Single replacements in a minibinder against an Enterococcus DUF7448 domain-containing protein

The target is a DUF7448 domain-containing protein from Enterococcus.

Target sequence: MWKDYVSLKELKKDLIFKKIVEWSESELILEDGTKLEVVCSEYDCCAYAGGEFKNVKLDAVITDIKIFDKGKRGYNGDGHTSYAEVVVYHNRNEIAKAKCTANDGNGGYYYSVCALKVKDKLCVVTDA

Starting binder sequence: QSPFEELKALYRDGRDDEFARRLGIESDEEIKRKMRELRRAIAERNREAAAAIGGDLSEAEREAVFLEAFREFVAAQQ

A model of the two together, with the target as the first chain:
């Protein structure tokens, strides 16, 4: 069964105007207990996807989140990896960033999806 | 080379934007959605084929399944 995804605009509704109070490589925890996670929401076989937050600024209020496409790299026969960055803002200042990837596995015959997860909502970051 | 083989080469090289534009898919959002649909279709056919034989597919069988799904996708964009 395939996953259903929401837009980033819809996902943001649960995050905007809340402070980041804790973080790990895979998640941000907001002041009301809401989690923003980076997950591999779909995969097949040897394909994988995911991402890691780094340099998160605590006690900063989220005002926006953007996803930037960083291209696709690889070689026919070895599979390809797509890259993206999730950037969390306070006004115009970056307060968190996750570098994300998705790979299509051996021979490029498979697929994976990297997504942001908030509660029961998923938003695609990058897929291959 | 045939137009089909050129499309296959673009896809196999990971040049999704060029592949999609050749098929008339032009907005970034639509390209992402359509490419995900194609990848899901390939994966579904692989699982169905493996289930039908009760085992893992050989590389030749995977290629045949890929080509079938790929041809259908390309035809659907015409």

All structures here are computed, and each statement about binding is a prediction drawn from a modelled interface, not a measurement.

The first mutant takes the starting binder as its template and carries p.Glu63Leu in helix 4, where the glutamate hydrogen-bonds to target Tyr109. Against the target, it is predicted to perform worse than the template. No reliable pose emerges, but a purely hydrophobic side chain may be a poor match for the polar edge of the tyrosine.

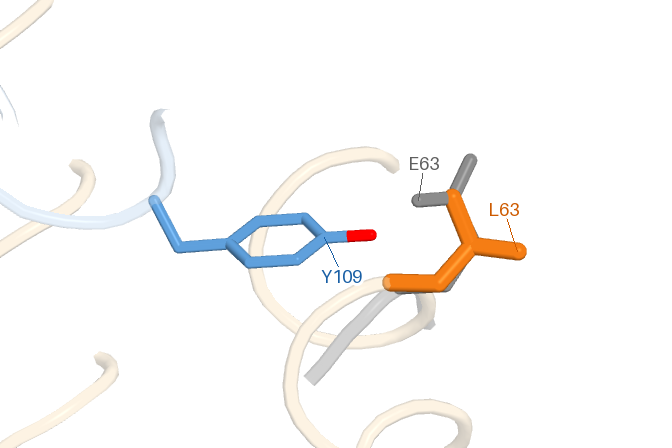
The p.Glu63Leu site beside target Tyr109, with the old side chain gray, the new one orange and the target residue blue. Throughout, dashed lines are the polar contacts of just the one model drawn; the text counts only contacts that most of the models share.

The replacement p.Arg47Ile, in helix 3, changes an arginine that forms a salt bridge with target Asp44. Its predicted affinity comes out far behind that of the template. The complex cannot be modelled with confidence; a likely cause is that short, branched isoleucine has neither the reach nor the charge to pair with the aspartate.

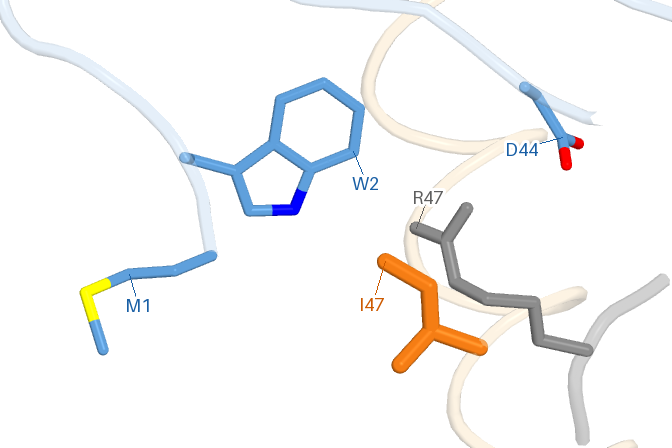
The p.Arg47Ile site with target Met1, Trp2 and Asp44.

In helix 2, p.Asp16Tyr replaces the salt-bridge partner of target Lys72. This mutant is expected to bind far more loosely than the template. Its placement is uncertain, though a bulky, neutral ring presumably cannot stand in for a carboxylate beside the lysine.

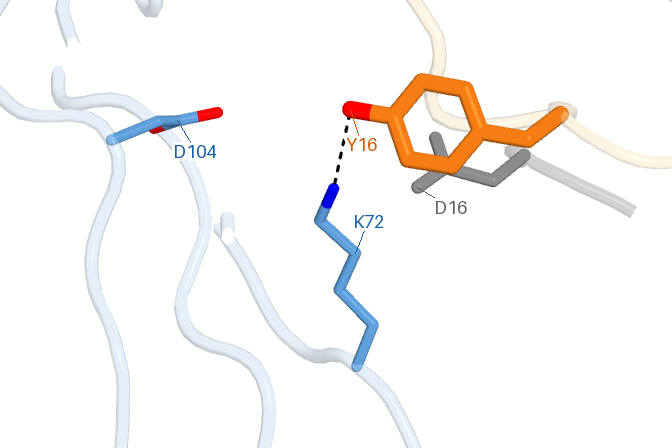
The p.Asp16Tyr site with target Lys72 and Asp104.

With p.Arg47Trp, a large aromatic residue takes the place of the arginine paired with target Asp44. The mutant is computed to perform far worse than the template and has no dependable pose. Since tryptophan and isoleucine fare alike despite their different shapes, the position probably depends on charge more than on bulk.

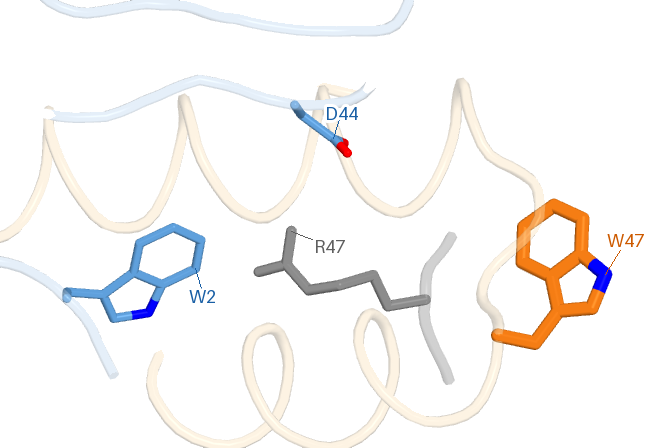
The p.Arg47Trp mutant laid onto the earlier design's pose, with target Trp2 and Asp44.

The replacement p.Gly14Asn falls in a binder loop, where the glycine only grazes target Lys72 and His80. Set against the template, its modelled affinity falls far behind. No trustworthy pose results, and such faint original contacts do not explain the loss. The loop may need a backbone shape that glycine adopts easily, or may lack room for a side chain.

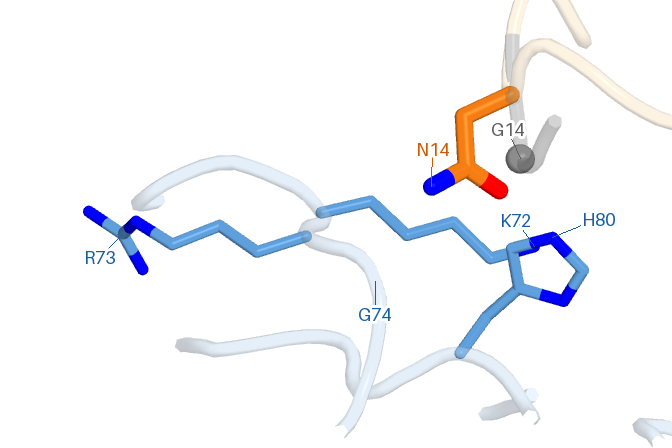
The p.Gly14Asn site with target Lys72, Arg73, Gly74 and His80.

In helix 4, p.Arg62Lys alters an arginine that lies against target Tyr109 and Tyr110 and hydrogen-bonds to the latter. The mutant is predicted to bind much like the template, which is kept. Lysine retains the Tyr109 packing and the Tyr110 bond but no longer rests against Tyr110, and binder Arg12 loses a hydrogen bond to target Asn76. One long, positive side chain appears to serve about as well as the other.

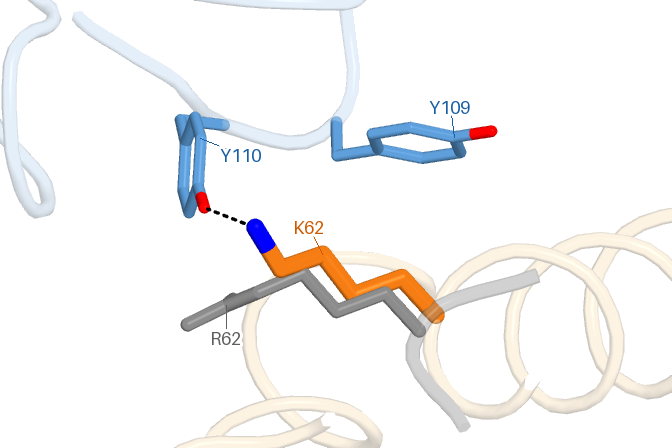
The p.Arg62Lys site with target Tyr109 and Tyr110.

The replacement p.Arg62Leu puts a hydrophobic residue in place of the same arginine, beside the same target tyrosines. It is predicted to perform far better than the template, and this mutant becomes the new template. Leucine nestles against both Tyr109 and Tyr110 without the hydrogen bond, while binder Arg36 loses its packing against target Asp127 but keeps their salt bridge. The two rings probably favor a compact nonpolar partner, which covers them without the cost of drawing a charge out of water.

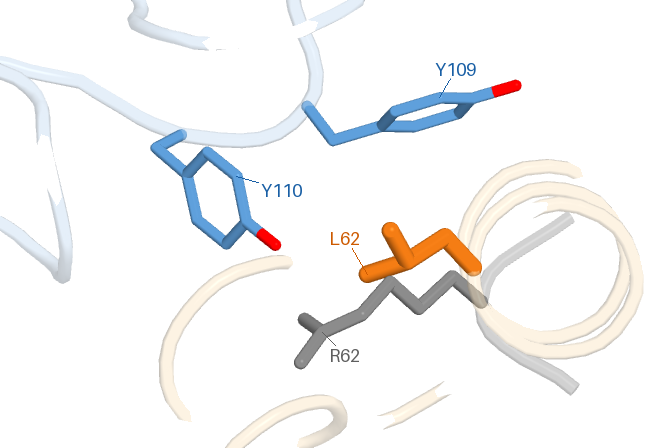
The p.Arg62Leu site with target Tyr109 and Tyr110.

In helix 1, p.Arg12Val replaces an arginine that now hydrogen-bonds to the backbone of target Gly107 and leans on target Tyr109. Its computed affinity comes out far behind the template's. Valine makes neither contact and only brushes target Asn76 and His80, although binder Glu59 gains packing against target Tyr109. It seems too short to reach the loop that arginine engages.

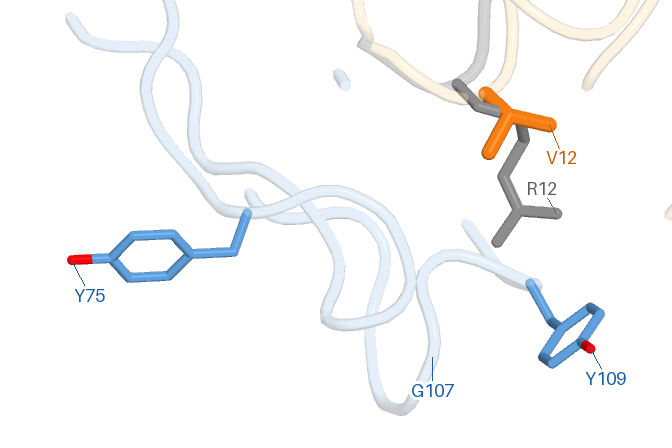
The p.Arg12Val site with target Tyr75, Gly107 and Tyr109.

With p.Arg12Leu, a somewhat longer aliphatic residue replaces the arginine that contacts target Gly107 and Tyr109. This mutant is expected to bind far more loosely than the template. Its contacts cannot be assigned reliably, but the outcome suggests that hydrocarbon alone is no substitute for a long side chain ending in hydrogen-bond donors.

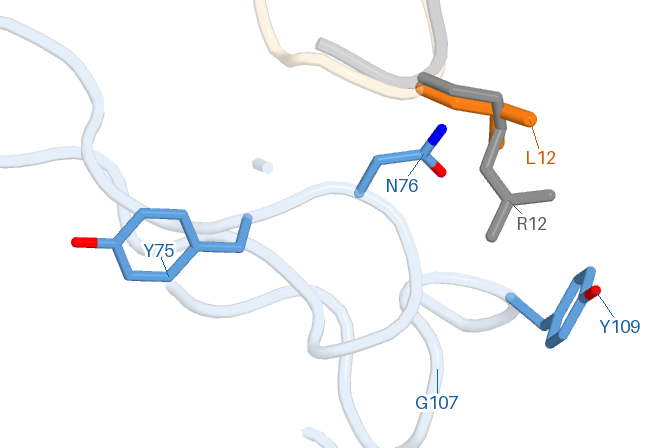
The p.Arg12Leu site with target Tyr75, Asn76, Gly107 and Tyr109.

The replacement p.Arg12His exchanges that arginine, with its links to target Gly107 and Tyr109, for a polar ring. In the model, the mutant performs worse than the template. Both links disappear; the histidine backbone instead hydrogen-bonds to target His80, and binder Arg36 gains contact with target Tyr5. These additions may explain why the loss is milder than with valine or leucine, though histidine still lacks arginine's reach.

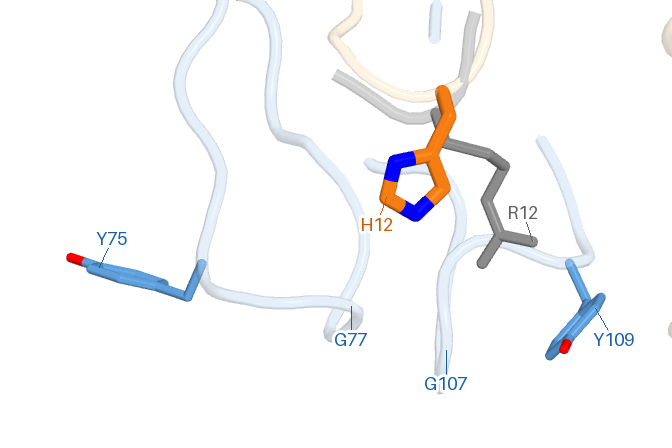
The p.Arg12His site with target Tyr75, Gly77, Gly107 and Tyr109.

In helix 4, p.Glu63Asn substitutes a neutral amide for the glutamate that hydrogen-bonds to target Tyr109. Predicted affinity comes out about even, and the template is unchanged. Asparagine packs against Tyr109 instead of bonding to it, binder Glu59 also meets that ring, and binder Arg12 gains a hydrogen bond to the backbone of target Gly108. Taken with the leucine mutant on the earlier template, this suggests that polarity matters more at position 63 than negative charge.

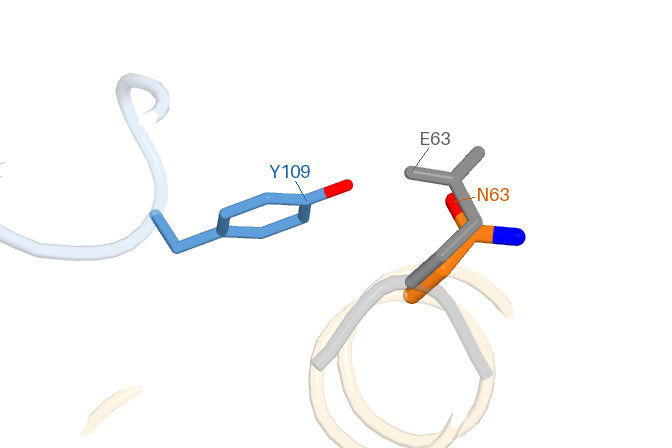
The p.Glu63Asn site with target Tyr109.

The replacement p.Arg40Tyr changes a helix 3 arginine that packs against target Trp2 and Tyr111, hydrogen-bonds to the backbone of target Lys3 and forms a salt bridge with target Glu42. The mutant is predicted to bind more loosely than the template. Tyrosine touches Tyr111 and Glu42 and hydrogen-bonds to the latter, but gives up Trp2 and Lys3. Binder Arg12 also loses its bond to target Gly107, and binder Ala43 its packing against target Asp44. A neutral hydrogen bond probably repays only part of the lost charge pair and its surrounding contacts.

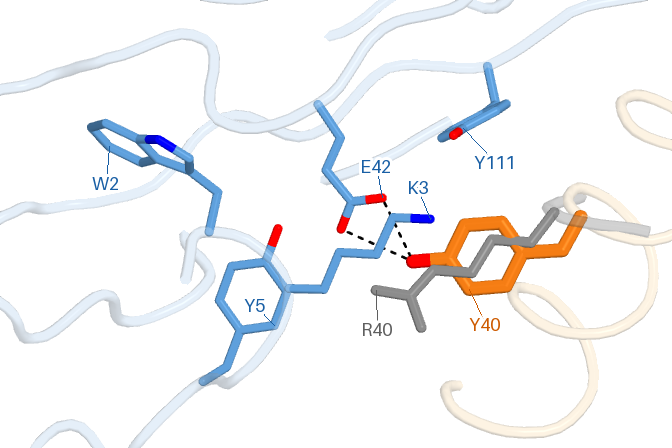
The p.Arg40Tyr site with target Trp2, Lys3, Tyr5, Glu42 and Tyr111.

One turn along helix 3, p.Ala43Ser adds a hydroxyl to a residue that sits against target Asp44 and Tyr111. The mutant is computed to perform better than the template, and the replacement is carried forward with Leu62. Serine keeps both contacts and adds a hydrogen bond to Asp44. It appears small enough to fit the same space while offering the carboxylate a donor.

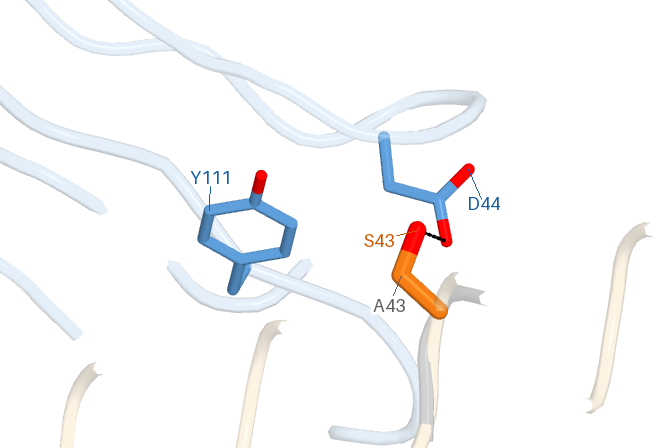
The p.Ala43Ser site with target Asp44 and Tyr111.

The replacement p.Gly54Glu lies in a binder loop, at a glycine with no lasting contact with the target. Its modelled affinity comes out level with the template's, and it is not retained. Glutamate finds no steady partner either, which probably explains why the added size and charge matter little.

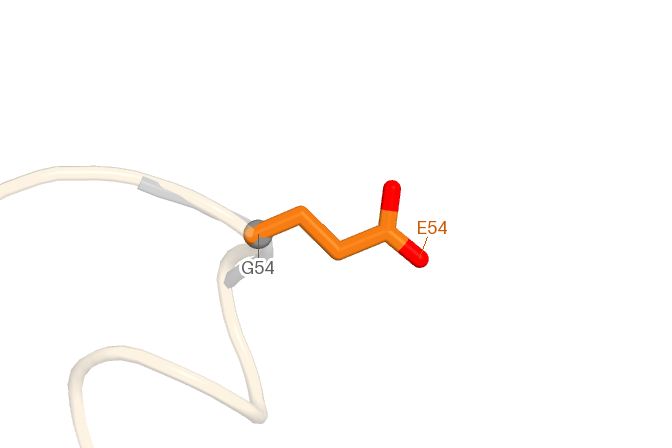
The p.Gly54Glu site, with no target residue near enough to be drawn.

In helix 3, p.Arg36Ala shortens an arginine that forms a salt bridge with target Asp127. This mutant is expected to bind far more loosely than the template. Alanine scarcely reaches Asp127, and hydrogen bonds are lost between binder Asp13 and target His80 and between binder Arg40 and target Lys3. New ones join the backbone of binder Arg12 to target His80, and binder Asn46 to the backbone of target Tyr109, but apparently cannot offset the missing salt bridge.

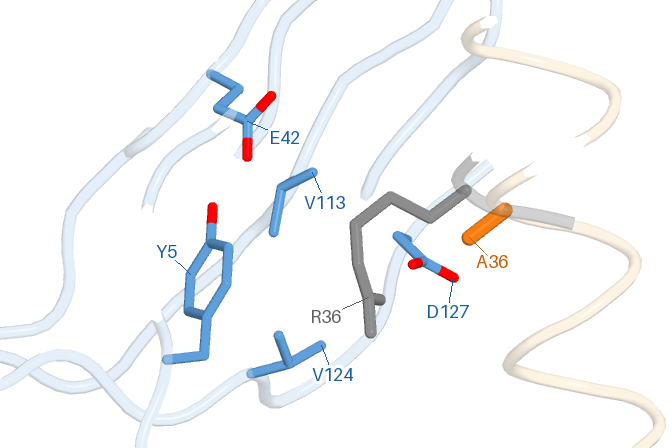
The p.Arg36Ala site with target Tyr5, Glu42, Val113, Val124 and Asp127.

The replacement p.Arg39Gly affects another helix 3 arginine paired with target Asp127; this one also rests on target Tyr111 and Ala128 and lies near the like charge of target Lys72. It is predicted to perform far worse than the template, with no well-defined pose. Losing the salt bridge and packing likely outweighs any relief of repulsion, and glycine may also destabilize the helix.

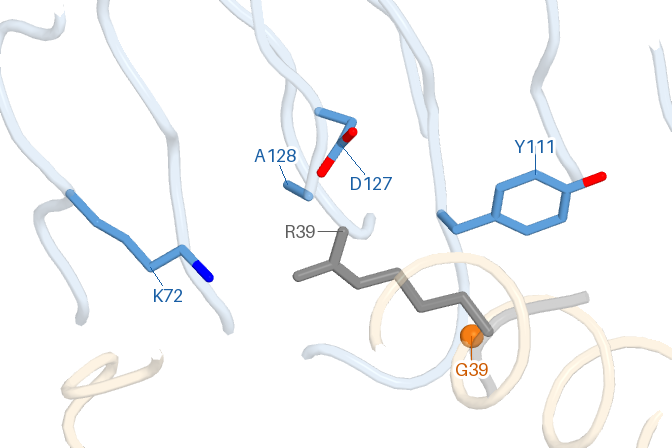
The p.Arg39Gly site with target Lys72, Tyr111, Asp127 and Ala128.

With p.Glu44Ala, helix 3 loses a glutamate that makes only glancing contact with target Trp2. Predicted affinity comes out ahead of the template's, and the replacement joins Leu62 and Ser43 in the template. Alanine touches Trp2 just as lightly, so the contacts do not explain the gain. It may steady the helix, or help by removing a negative charge near the target's acidic Glu42 and Asp44.

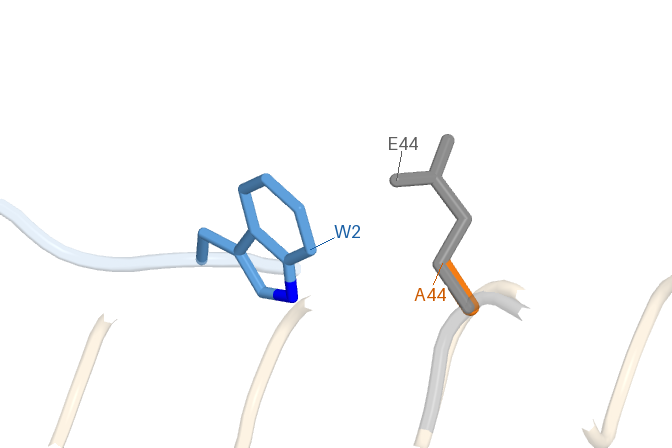
The p.Glu44Ala site with target Trp2.

Farther along helix 3, p.Ala51Arg changes an alanine that has no consistent partner on the target. The mutant is expected to bind about as tightly as the template and is not adopted. Arginine forms no stable contact either, suggesting that extra positive charge does little without a partner in reach.

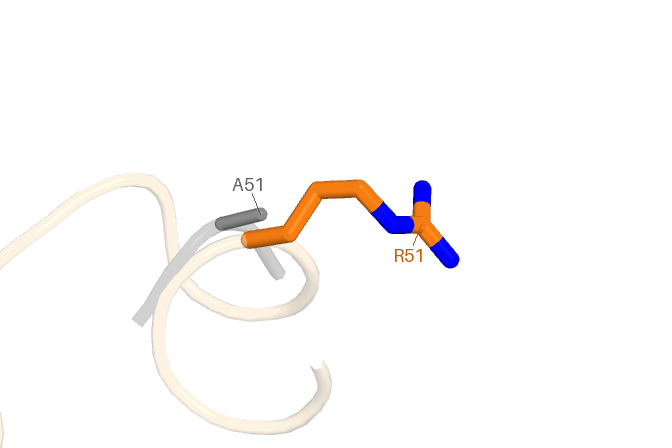
The p.Ala51Arg site, with no target residue close enough to appear.

The best design combines p.Ala43Ser, p.Glu44Ala and p.Arg62Leu. It is predicted to bind far better than the starting binder, and its interface is modelled with confidence.

Final binder sequence: QSPFEELKALYRDGRDDEFARRLGIESDEEIKRKMRELRRAISARNREAAAAIGGDLSEAELEAVFLEAFREFVAAQQ

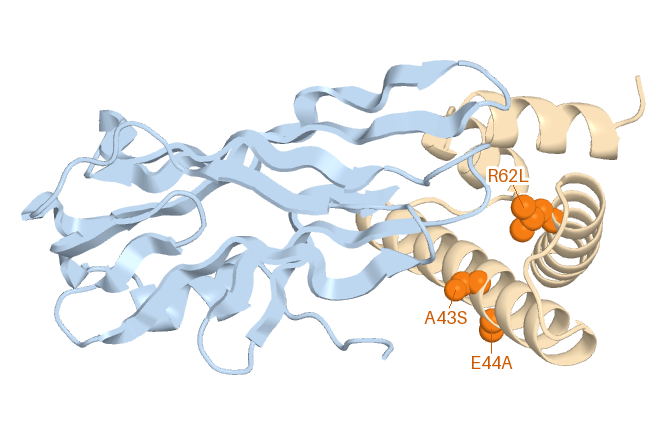
The whole final complex, with the target pale blue, the binder pale orange and the side chains that differ from the start as orange spheres.

For this target, the predictions favor a binder whose helix 3 presents arginines to acidic residues: Arg36 and Arg39 to target Asp127, and Arg40 to target Glu42. They also favor keeping binder Arg47, although its starting salt bridge to target Asp44 is not among the final contacts. Elsewhere, they prefer an acidic residue at binder position 16 opposite target Lys72, arginine at position 12 to reach target Gly107 and Tyr109, and glycine at loop position 14.

The predicted gains come from hydrophobic leucine at binder position 62 against target Tyr109 and Tyr110, a small hydrogen-bond donor at position 43 beside target Asp44, and alanine in place of glutamate at position 44. Binder position 63 appears best kept polar, while the replacements at 51 and 54 make little difference. The predictions argue against trading the charged residues at 12, 16, 36, 39, 40 and 47 for small, aliphatic or aromatic ones, and support such a trade only at position 62, where leucine meets the target's paired tyrosines.